A nanobody against the SAM domain of yeast Ste11, change by change

The target is the SAM domain of the serine/threonine-protein kinase STE11 from Saccharomyces cerevisiae: NDLPFVQLFLEEIGCTQYLDSFIQCNLVTEEEIKYLDKDILIALGVNKIGDRLKILRKSKSFQRD

The starting binder is a nanobody, numbered here straight along its chain: EVQLVESGGGLVQAGGSLRLSCAASGRNLSDYERGWFRQAPGKERTFVARISISTGNTYYADSVKGRFTISRDNAKNTVYLQMNSLKPEDTAIYYCAAINVSRRPRILMYWGQGTQVTVSS

A model of the two together, with the target as the first chain:
């Protein structure tokens, strides 16, 4: 009964159009997603600046001490 | 260490075609995604196309779908971007990249130096 973390991550910010790219690049867990940066998102095909900002903001929420 | 060298850029009239090449040297890239990106003057670098070396699956930006084709030659460790029906808005520096998707938690990206493509109207 495991839903992929990345699916819920993208659904919460309305960015599910990128889900296939995240899966193909093996960016599926919280650990992987918290290290996203602008260059990685561009490589995934996230060309819209607004979408990159949404993804990065949510990604940073998982970077805790 | 991975080194990437692009070639094949140049000046072409609208409607024309160019084929870009990206040769890689260094380590085994069988686990890497390879891609093409472009940067027009004053704009951010944007995604153009990506190919999985292991599966051959391809992905394209909407703006180039149907006109550009990414392909690979694993024996030469080279990827290609066939660009057809070129438009002035395709004018940019084109970069190839290699993306190591098998390493966790960090993703390693390598970029080439870029090759200029100029499409005149």
């Amino acid at each position: 009964n495991d839903l992929p973390f990345v699916q819920l991550f993208l659904e919460e910010i309305g960015c599910t159009q990128y889900l296939d790219s995240f899966i193909q690049c093996n960016l599926v867990t919280e650990e992987e997603i918290k290290y996203l940066d602008k260059d990685i998102l561009i490589a995934l095909g996230v060309n819209k600046i607004g979408d990159r900002l949404k993804i990065l903001r949510k990604s940073k929420s998982f970077q805790r001490d | 260490e991975v080194q990437l060298v692009e070639s094949g850029g140049g000046l072409v009239q609208a409607g024309g075609s160019l084929r870009l090449s990206c040769a890689a040297s260094g380590r085994n890239l069988s686990d890497y995604e390879r891609g093409w990106f472009r940067q027009a003057p004053g704009k951010e670098r944007t995604f153009v196309a990506r190919i999985s070396i292991s599966t051959g699956n391809t992905y394209y930006a909407d703006s180039v779908k149907g006109r550009f084709t990414i392909s690979r030659d694993n024996a030469k460790n080279t990827v290609y971007l066939q660009m057809n029906s070129l438009k002035p808005e395709d004018t940019a520096i084109y970069y190839c990249a290699a993306i190591n998707v098998s390493r966790r938690p960090r993703i390693l990206m390598y970029w080439g130096q870029g090759t200029q493509v100029t499409v005149s109207s």

Every structure and every binding outcome below comes from computation, and none has been checked by experiment.

What happens when Y59, in the nanobody's CDR2, becomes histidine? Y59H swaps a large aromatic ring carrying a hydroxyl for a smaller, more polar one. The starting design has no reliable modelled pose, so what Y59 touches can't be stated. The change is predicted to be neutral, and the starting design stays the incumbent. The mutant has no trustworthy pose either, so contacts don't explain the result. One modest inference is that both side chains are aromatic and can form hydrogen bonds, so the swap keeps much of the original character.

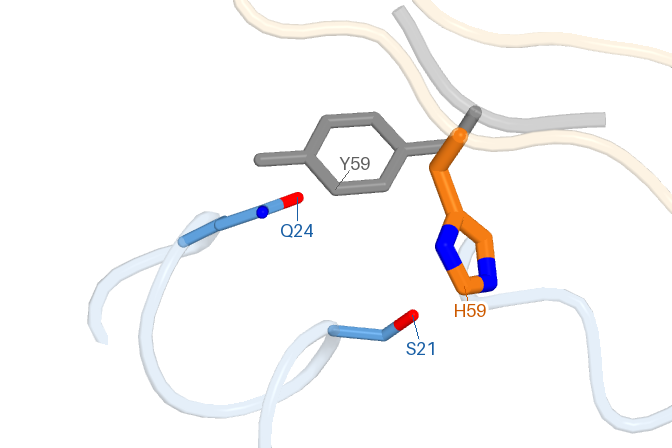
Y59H, with the old side chain in gray, the new one in orange and target residues S21 and Q24 in blue. Each close-up shows one of several predicted models, with close polar atoms joined by dashes; the text follows the consensus of the predictions, so the two can differ.

Can two neighbors in CDR3 turn polar and uncharged together? R104Q/P105N removes a positive charge at one position and a rigid, mostly nonpolar ring at the next. The contacts of both old residues are unknown, for want of a dependable model. Computed binding hardly moves, and the incumbent is unchanged. Nor does the mutant's model settle where Q104 and N105 lie. The pair may be tolerated as a whole, but a small gain from one change could also be hiding a small loss from the other.

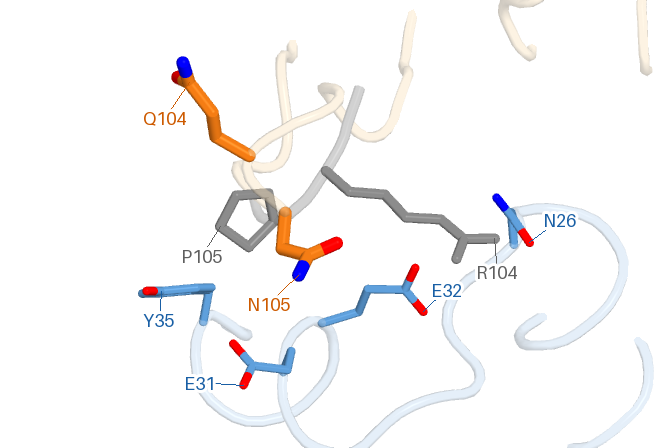
R104Q and P105N, drawn with target residues N26, E31, E32 and Y35.

Does the binder need its arginines? R50L/R104A replaces one in CDR2 with a greasy leucine and one in CDR3 with a small alanine. Neither arginine has contacts that can be read with confidence in the incumbent. This mutant is predicted to bind worse, so neither change is kept. The new side chains can't be placed reliably. Losing two positive charges could plausibly matter, but the pair doesn't show which loss counts.

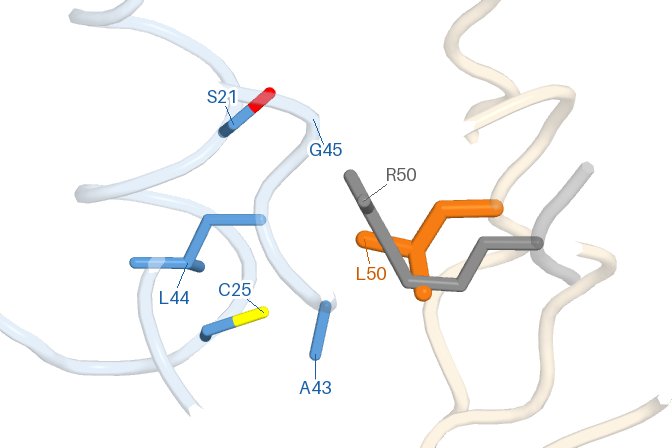
R50L, shown with target residues S21, C25, A43, L44 and G45.

Could a polar side chain stand in for R50? In R50Q/N57D, glutamine takes over from arginine while another CDR2 residue, N57, gains a negative charge. The old contacts of both remain unresolved. The combination is expected to hurt, and the incumbent stands. With no firm pose for Q50 or D57, the cause is open. Glutamine can form hydrogen bonds but lacks arginine's charge, and aspartate shifts the local charge further in the negative direction, so either change could contribute.

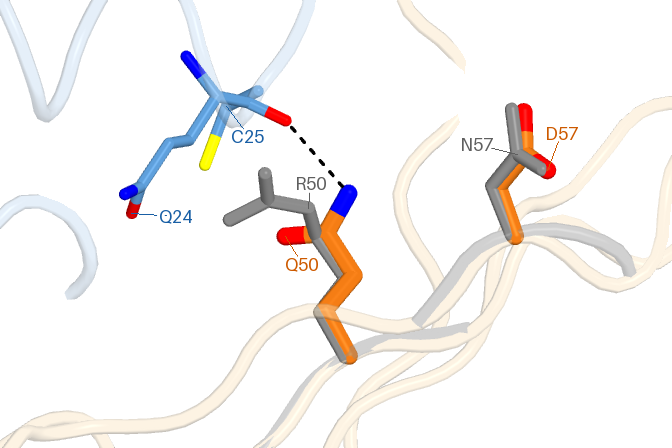
R50Q and N57D, with the old binder laid onto the new pose and target residues Q24 and C25 drawn.

What about histidine at that position, paired with a slightly larger CDR3 side chain? The mutant is R50H/V101I. Histidine is shorter than arginine and mostly uncharged at neutral pH, while isoleucine extends valine by one carbon. The incumbent's model gives no secure contacts for R50 or V101. Computed binding goes down, and both changes are dropped. The mutant's contacts are just as uncertain. Because V101I is mild chemically, the loss of arginine's character is the likelier cause, though this pair can't prove it.

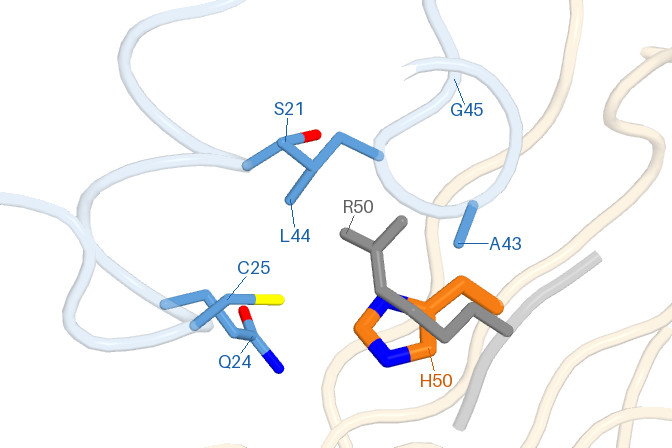
R50H, with target residues S21, Q24, C25, A43, L44 and G45 around it.

How does R104 fare when it changes alone? R104S trims the long, charged CDR3 side chain to a short, polar one. What R104 reaches in the incumbent is still unclear. The change is predicted to be neutral, leaving the incumbent as it was. Serine's position isn't reliably modelled, but the result suggests that, in this starting context, the binder doesn't depend strongly on the charge at position 104.

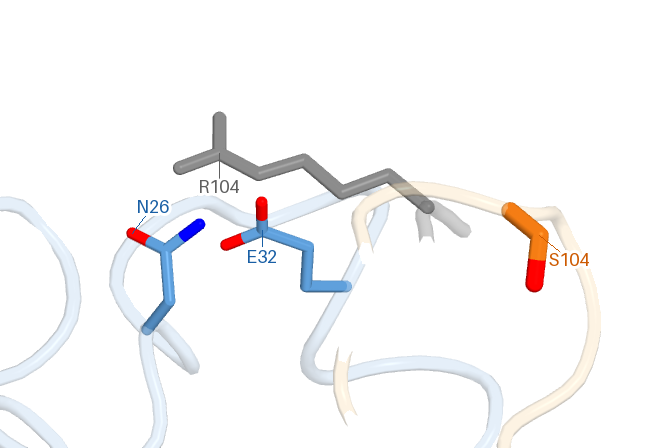
R104S, drawn with target residues N26 and E32.

Does adding a change in CDR1 to that serine alter the picture? E33N/R104S removes a negative charge at position 33 and a positive one at 104. Neither old residue has a contact that can be trusted. Computed binding stays about level, so the incumbent is retained. In the new model, N33 only grazes the target's Q24 and C25, and S104 holds no lasting contact with it. Such thin contacts offer little reason for a shift in either direction.

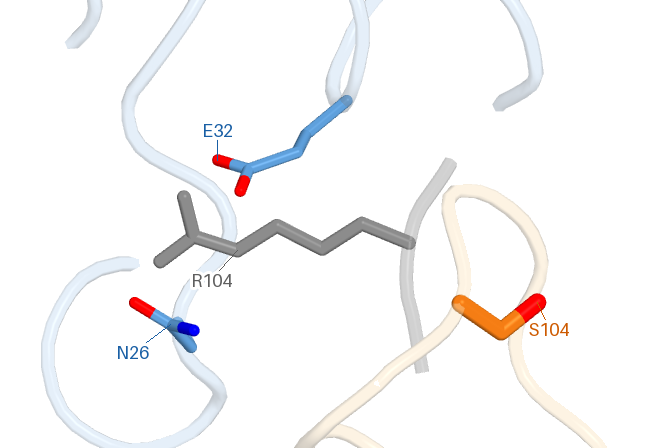
The R104S part of the mutant, with target residues N26 and E32.

Is R50L tolerated by itself, with R104 left intact? This mutant isolates the leucine seen earlier in a pair. The partners of R50 in the incumbent are still undetermined. The change is predicted to be deleterious, and R50 stays. No reliable pose shows what L50 does. Leucine has neither arginine's charge nor its ability to form hydrogen bonds, which may be the reason. This single change is enough for a predicted loss, so the earlier pair didn't need R104A to do worse.

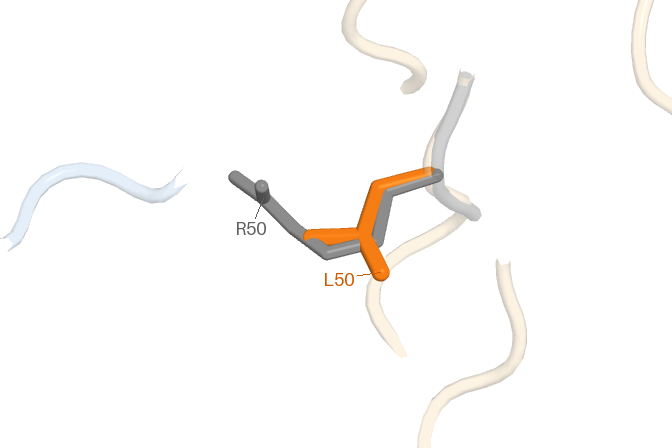
R50L, with the old binder laid onto the new pose and no target residue close enough to be drawn.

Would a large aromatic ring do better at position 50? R50F/R104G tests phenylalanine there, along with a glycine that strips the side chain from position 104. Both arginines' contacts in the incumbent are uncertain. The mutant is expected to bind worse, and the incumbent holds. The new contacts can't be read with confidence. Phenylalanine brings bulk but no charge or hydrogen bonding, which may explain some of the loss; glycine's added flexibility could also contribute.

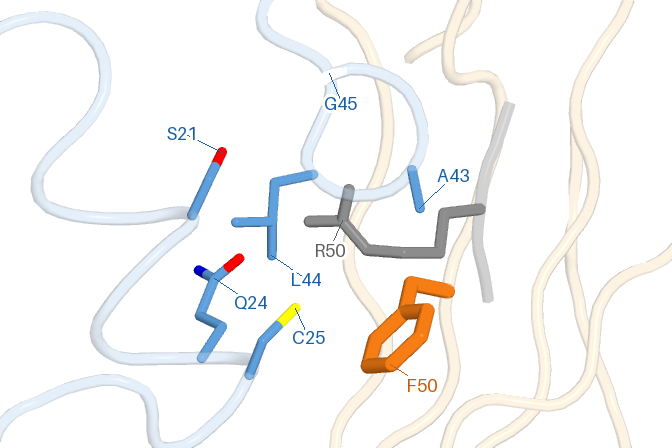
R50F, shown with target residues S21, Q24, C25, A43, L44 and G45.

Tyrosine adds a hydroxyl to that ring, so does R50Y work, here joined by N57T? Threonine is smaller than asparagine and still polar. As before, the incumbent's model can't say what R50 and N57 touch. The pair is predicted to be deleterious, and neither change is carried forward. The mutant's pose is no clearer. Tyrosine's hydroxyl doesn't replace arginine's positive charge, a possible reason, although N57T may have a share.

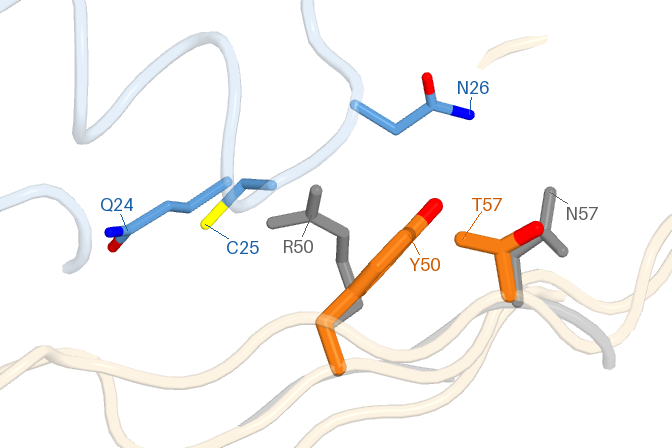
R50Y and N57T, with the old binder laid onto the new pose and target residues Q24, C25 and N26 drawn.

And a branched, greasy side chain alone? R50I puts isoleucine in CDR2 where arginine's own contacts remain unknown. Computed binding drops, so the incumbent keeps its arginine. I50 has no dependable modelled contacts. Like leucine, isoleucine is nonpolar and uncharged, and the shared result suggests that greasiness doesn't make up for what arginine provides.

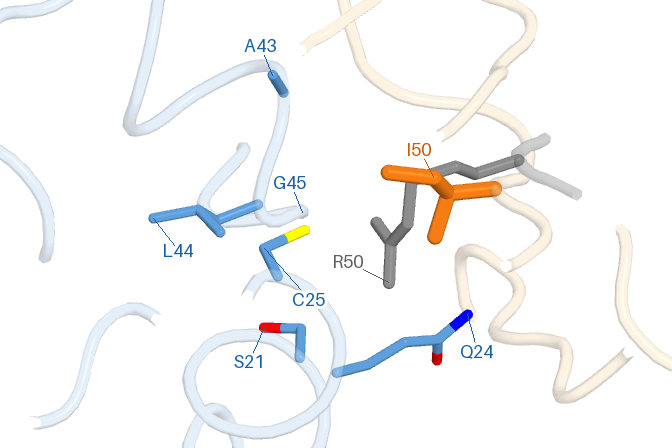
R50I, with target residues S21, Q24, C25, A43, L44 and G45.

What if CDR1 turns aromatic while CDR3 gains a positive charge? E33F/N100R replaces an acidic side chain with a greasy ring and a small polar one with a long, charged one. Neither E33 nor N100 has contacts that can be assigned in the incumbent. This mutant is predicted to bind far better and becomes the new incumbent, carrying both changes. F33 now rests against the target's C25, while R100 settles into no steady contact. A nonpolar ring suits that neighbor better than a charged acid would, a plausible reason, but the two changes came together and the gain can't be assigned to either.

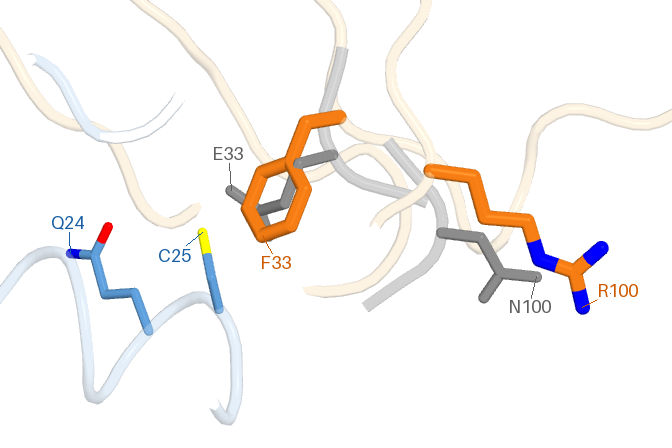
E33F and N100R, drawn with target residues Q24 and C25.

With that incumbent, R50's role can be read: its side chain hydrogen-bonds to S21 and Q24 and to the backbone of S21 and A43. Can lysine, which keeps the positive charge, take its place? In R50K/I107V, the CDR3 residue I107, which sits against I40, is also trimmed by one carbon. Computed binding falls sharply, and both changes are rejected. The mutant loses its reliable pose, so no replacement contacts can be named. Lysine has fewer hydrogen-bonding groups than arginine, which suggests that charge alone may not be enough, though I107V clouds the test.

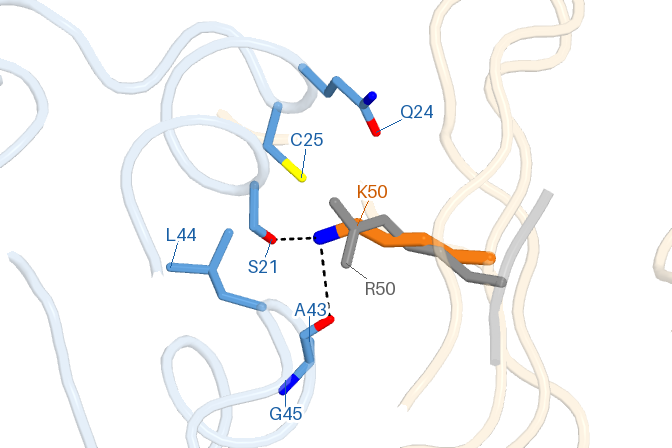
R50K, with target residues S21, Q24, C25, A43, L44 and G45.

Does leucine at position 50 look any different in this background? R50L/N57S removes the same set of R50 hydrogen bonds and shortens N57, which makes only slight contact with Q24. The mutant is predicted to bind far worse, and the incumbent remains. Its pose is no longer dependable. Leucine can't form the hydrogen bonds that arginine's side chain makes, a likely contributor, while the part played by N57S is unresolved.

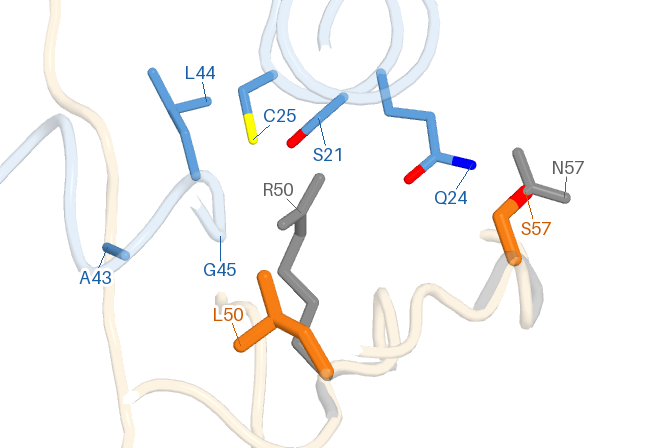
R50L and N57S, with the mutant laid onto the earlier design's pose and target residues S21, Q24, C25, A43, L44 and G45 drawn.

Can more nonpolar surface in CDR2 and CDR3 pay off? N57I/V101F replaces N57, with its slight touch on Q24, and V101, which lies against L27. The pair is predicted to be beneficial, and the incumbent now carries both changes. I57 makes fuller contact with Q24, and F101 reaches C25, L27, A43 and L44. Elsewhere, the binder's F47 gains contact with I42 and A43, and R50 with C25. The larger nonpolar side chains probably cover more of the target's greasy surface, but their separate contributions are unknown.

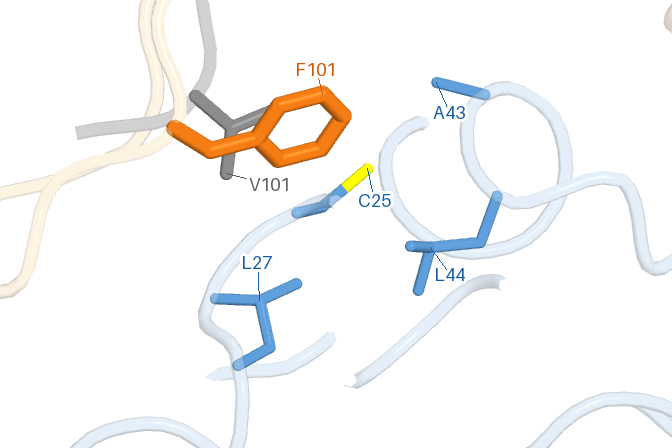
V101F, drawn with target residues C25, L27, A43 and L44.

Does CDR1 need the phenylalanine it gained, and does Y59 need its hydroxyl? F33Q/Y59F asks both at once. F33 sits against C25, and Y59 against S21 and Q24. Computed binding is essentially unchanged, so the incumbent keeps F33 and Y59. Q33 still touches C25 and its side chain hydrogen-bonds to the backbone of Q24; F59 keeps S21 but loses Q24, and F47 loses A43. The new hydrogen bond may offset the lost contacts, which would fit a level result.

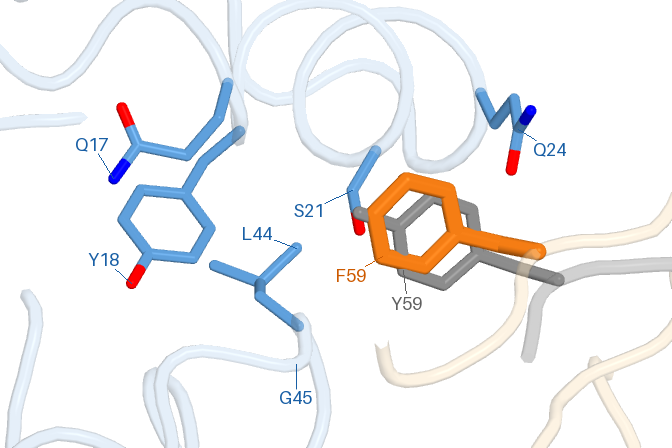
Y59F, with target residues Q17, Y18, S21, Q24, L44 and G45.

What does a ring add at position 99 in CDR3? I99F enlarges a side chain that only brushes A43. This single change is expected to help, and it joins the incumbent. F99 now sits firmly against A43. Around it, F101 picks up I40 but gives up L44, P105 gains L27 and E32, and R50 loses C25. The broader nonpolar ring probably fills space beside A43 better, with the rest of the loop adjusting to it.

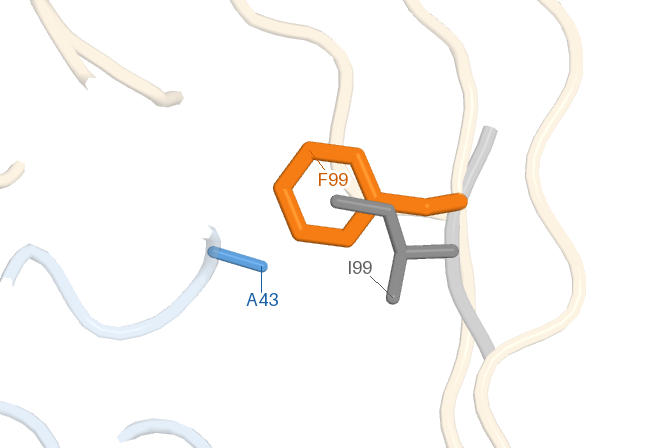
I99F, shown beside target residue A43.

And if R50 loses its side chain altogether? R50G removes the group that hydrogen-bonds to S21, Q24 and the backbone of A43. The mutant is predicted to bind far worse, and the incumbent keeps its arginine. No dependable pose remains. Glycine has no side chain to make those hydrogen bonds, the simplest explanation, and its flexibility may loosen CDR2 as well.

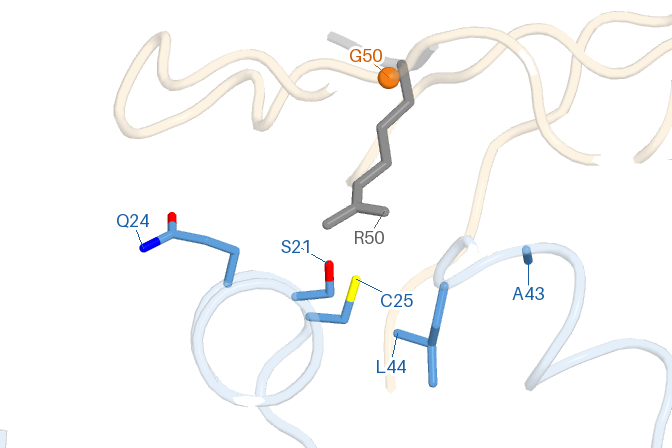
R50G, with target residues S21, Q24, C25, A43 and L44.

The best design overall is therefore the one carrying E33F/N100R/N57I/V101F/I99F, with computed binding far better than the start: EVQLVESGGGLVQAGGSLRLSCAASGRNLSDYFRGWFRQAPGKERTFVARISISTGITYYADSVKGRFTISRDNAKNTVYLQMNSLKPEDTAIYYCAAFRFSRRPRILMYWGQGTQVTVSS

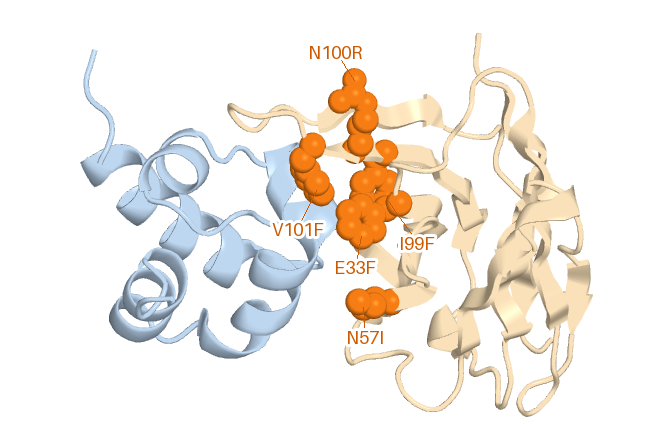
The whole final complex, with the target in pale blue, the binder in pale orange and the side chains that differ from the start as orange spheres.

What does this target want from a binder? The predictions favor arginine at position 50 above all. Its side chain hydrogen-bonds to S21, Q24 and the backbone of A43, and every replacement did worse. Leucine, isoleucine and glycine did so as single changes; glutamine, histidine, phenylalanine, tyrosine and lysine did so only alongside other changes. The advice is to avoid giving up that arginine, even for another positive charge.

Around it, the target offers a largely nonpolar surface that the predictions favor covering with greasy side chains. F99 against A43 has the clearest support, because I99F was tested alone. F101 against C25, L27 and I40, and I57 against Q24, arrived together, so their shares of the gain remain open. P105 and I107 extend this surface around I40, but neither was tested by itself.

Position 33 is more forgiving. Phenylalanine came in with a large predicted gain, yet glutamine held level when paired with Y59F, so contact with C25 may matter more than a ring. R100 makes no steady contact, and its value is unknown. Position 59 accepted histidine in the starting design and phenylalanine later, the latter only in a pair, so an aromatic side chain there looks sufficient.

Framework residues contribute too: in the final model, F37 and F47 cover A43, and E44 forms salt bridges with K38 and R52. None of these was varied, so keeping them is the cautious choice. R104 lies against Y35 in the final model, but serine replaced it without a predicted loss in the starting design. That makes it a candidate for change, though one that would need testing again in the final background.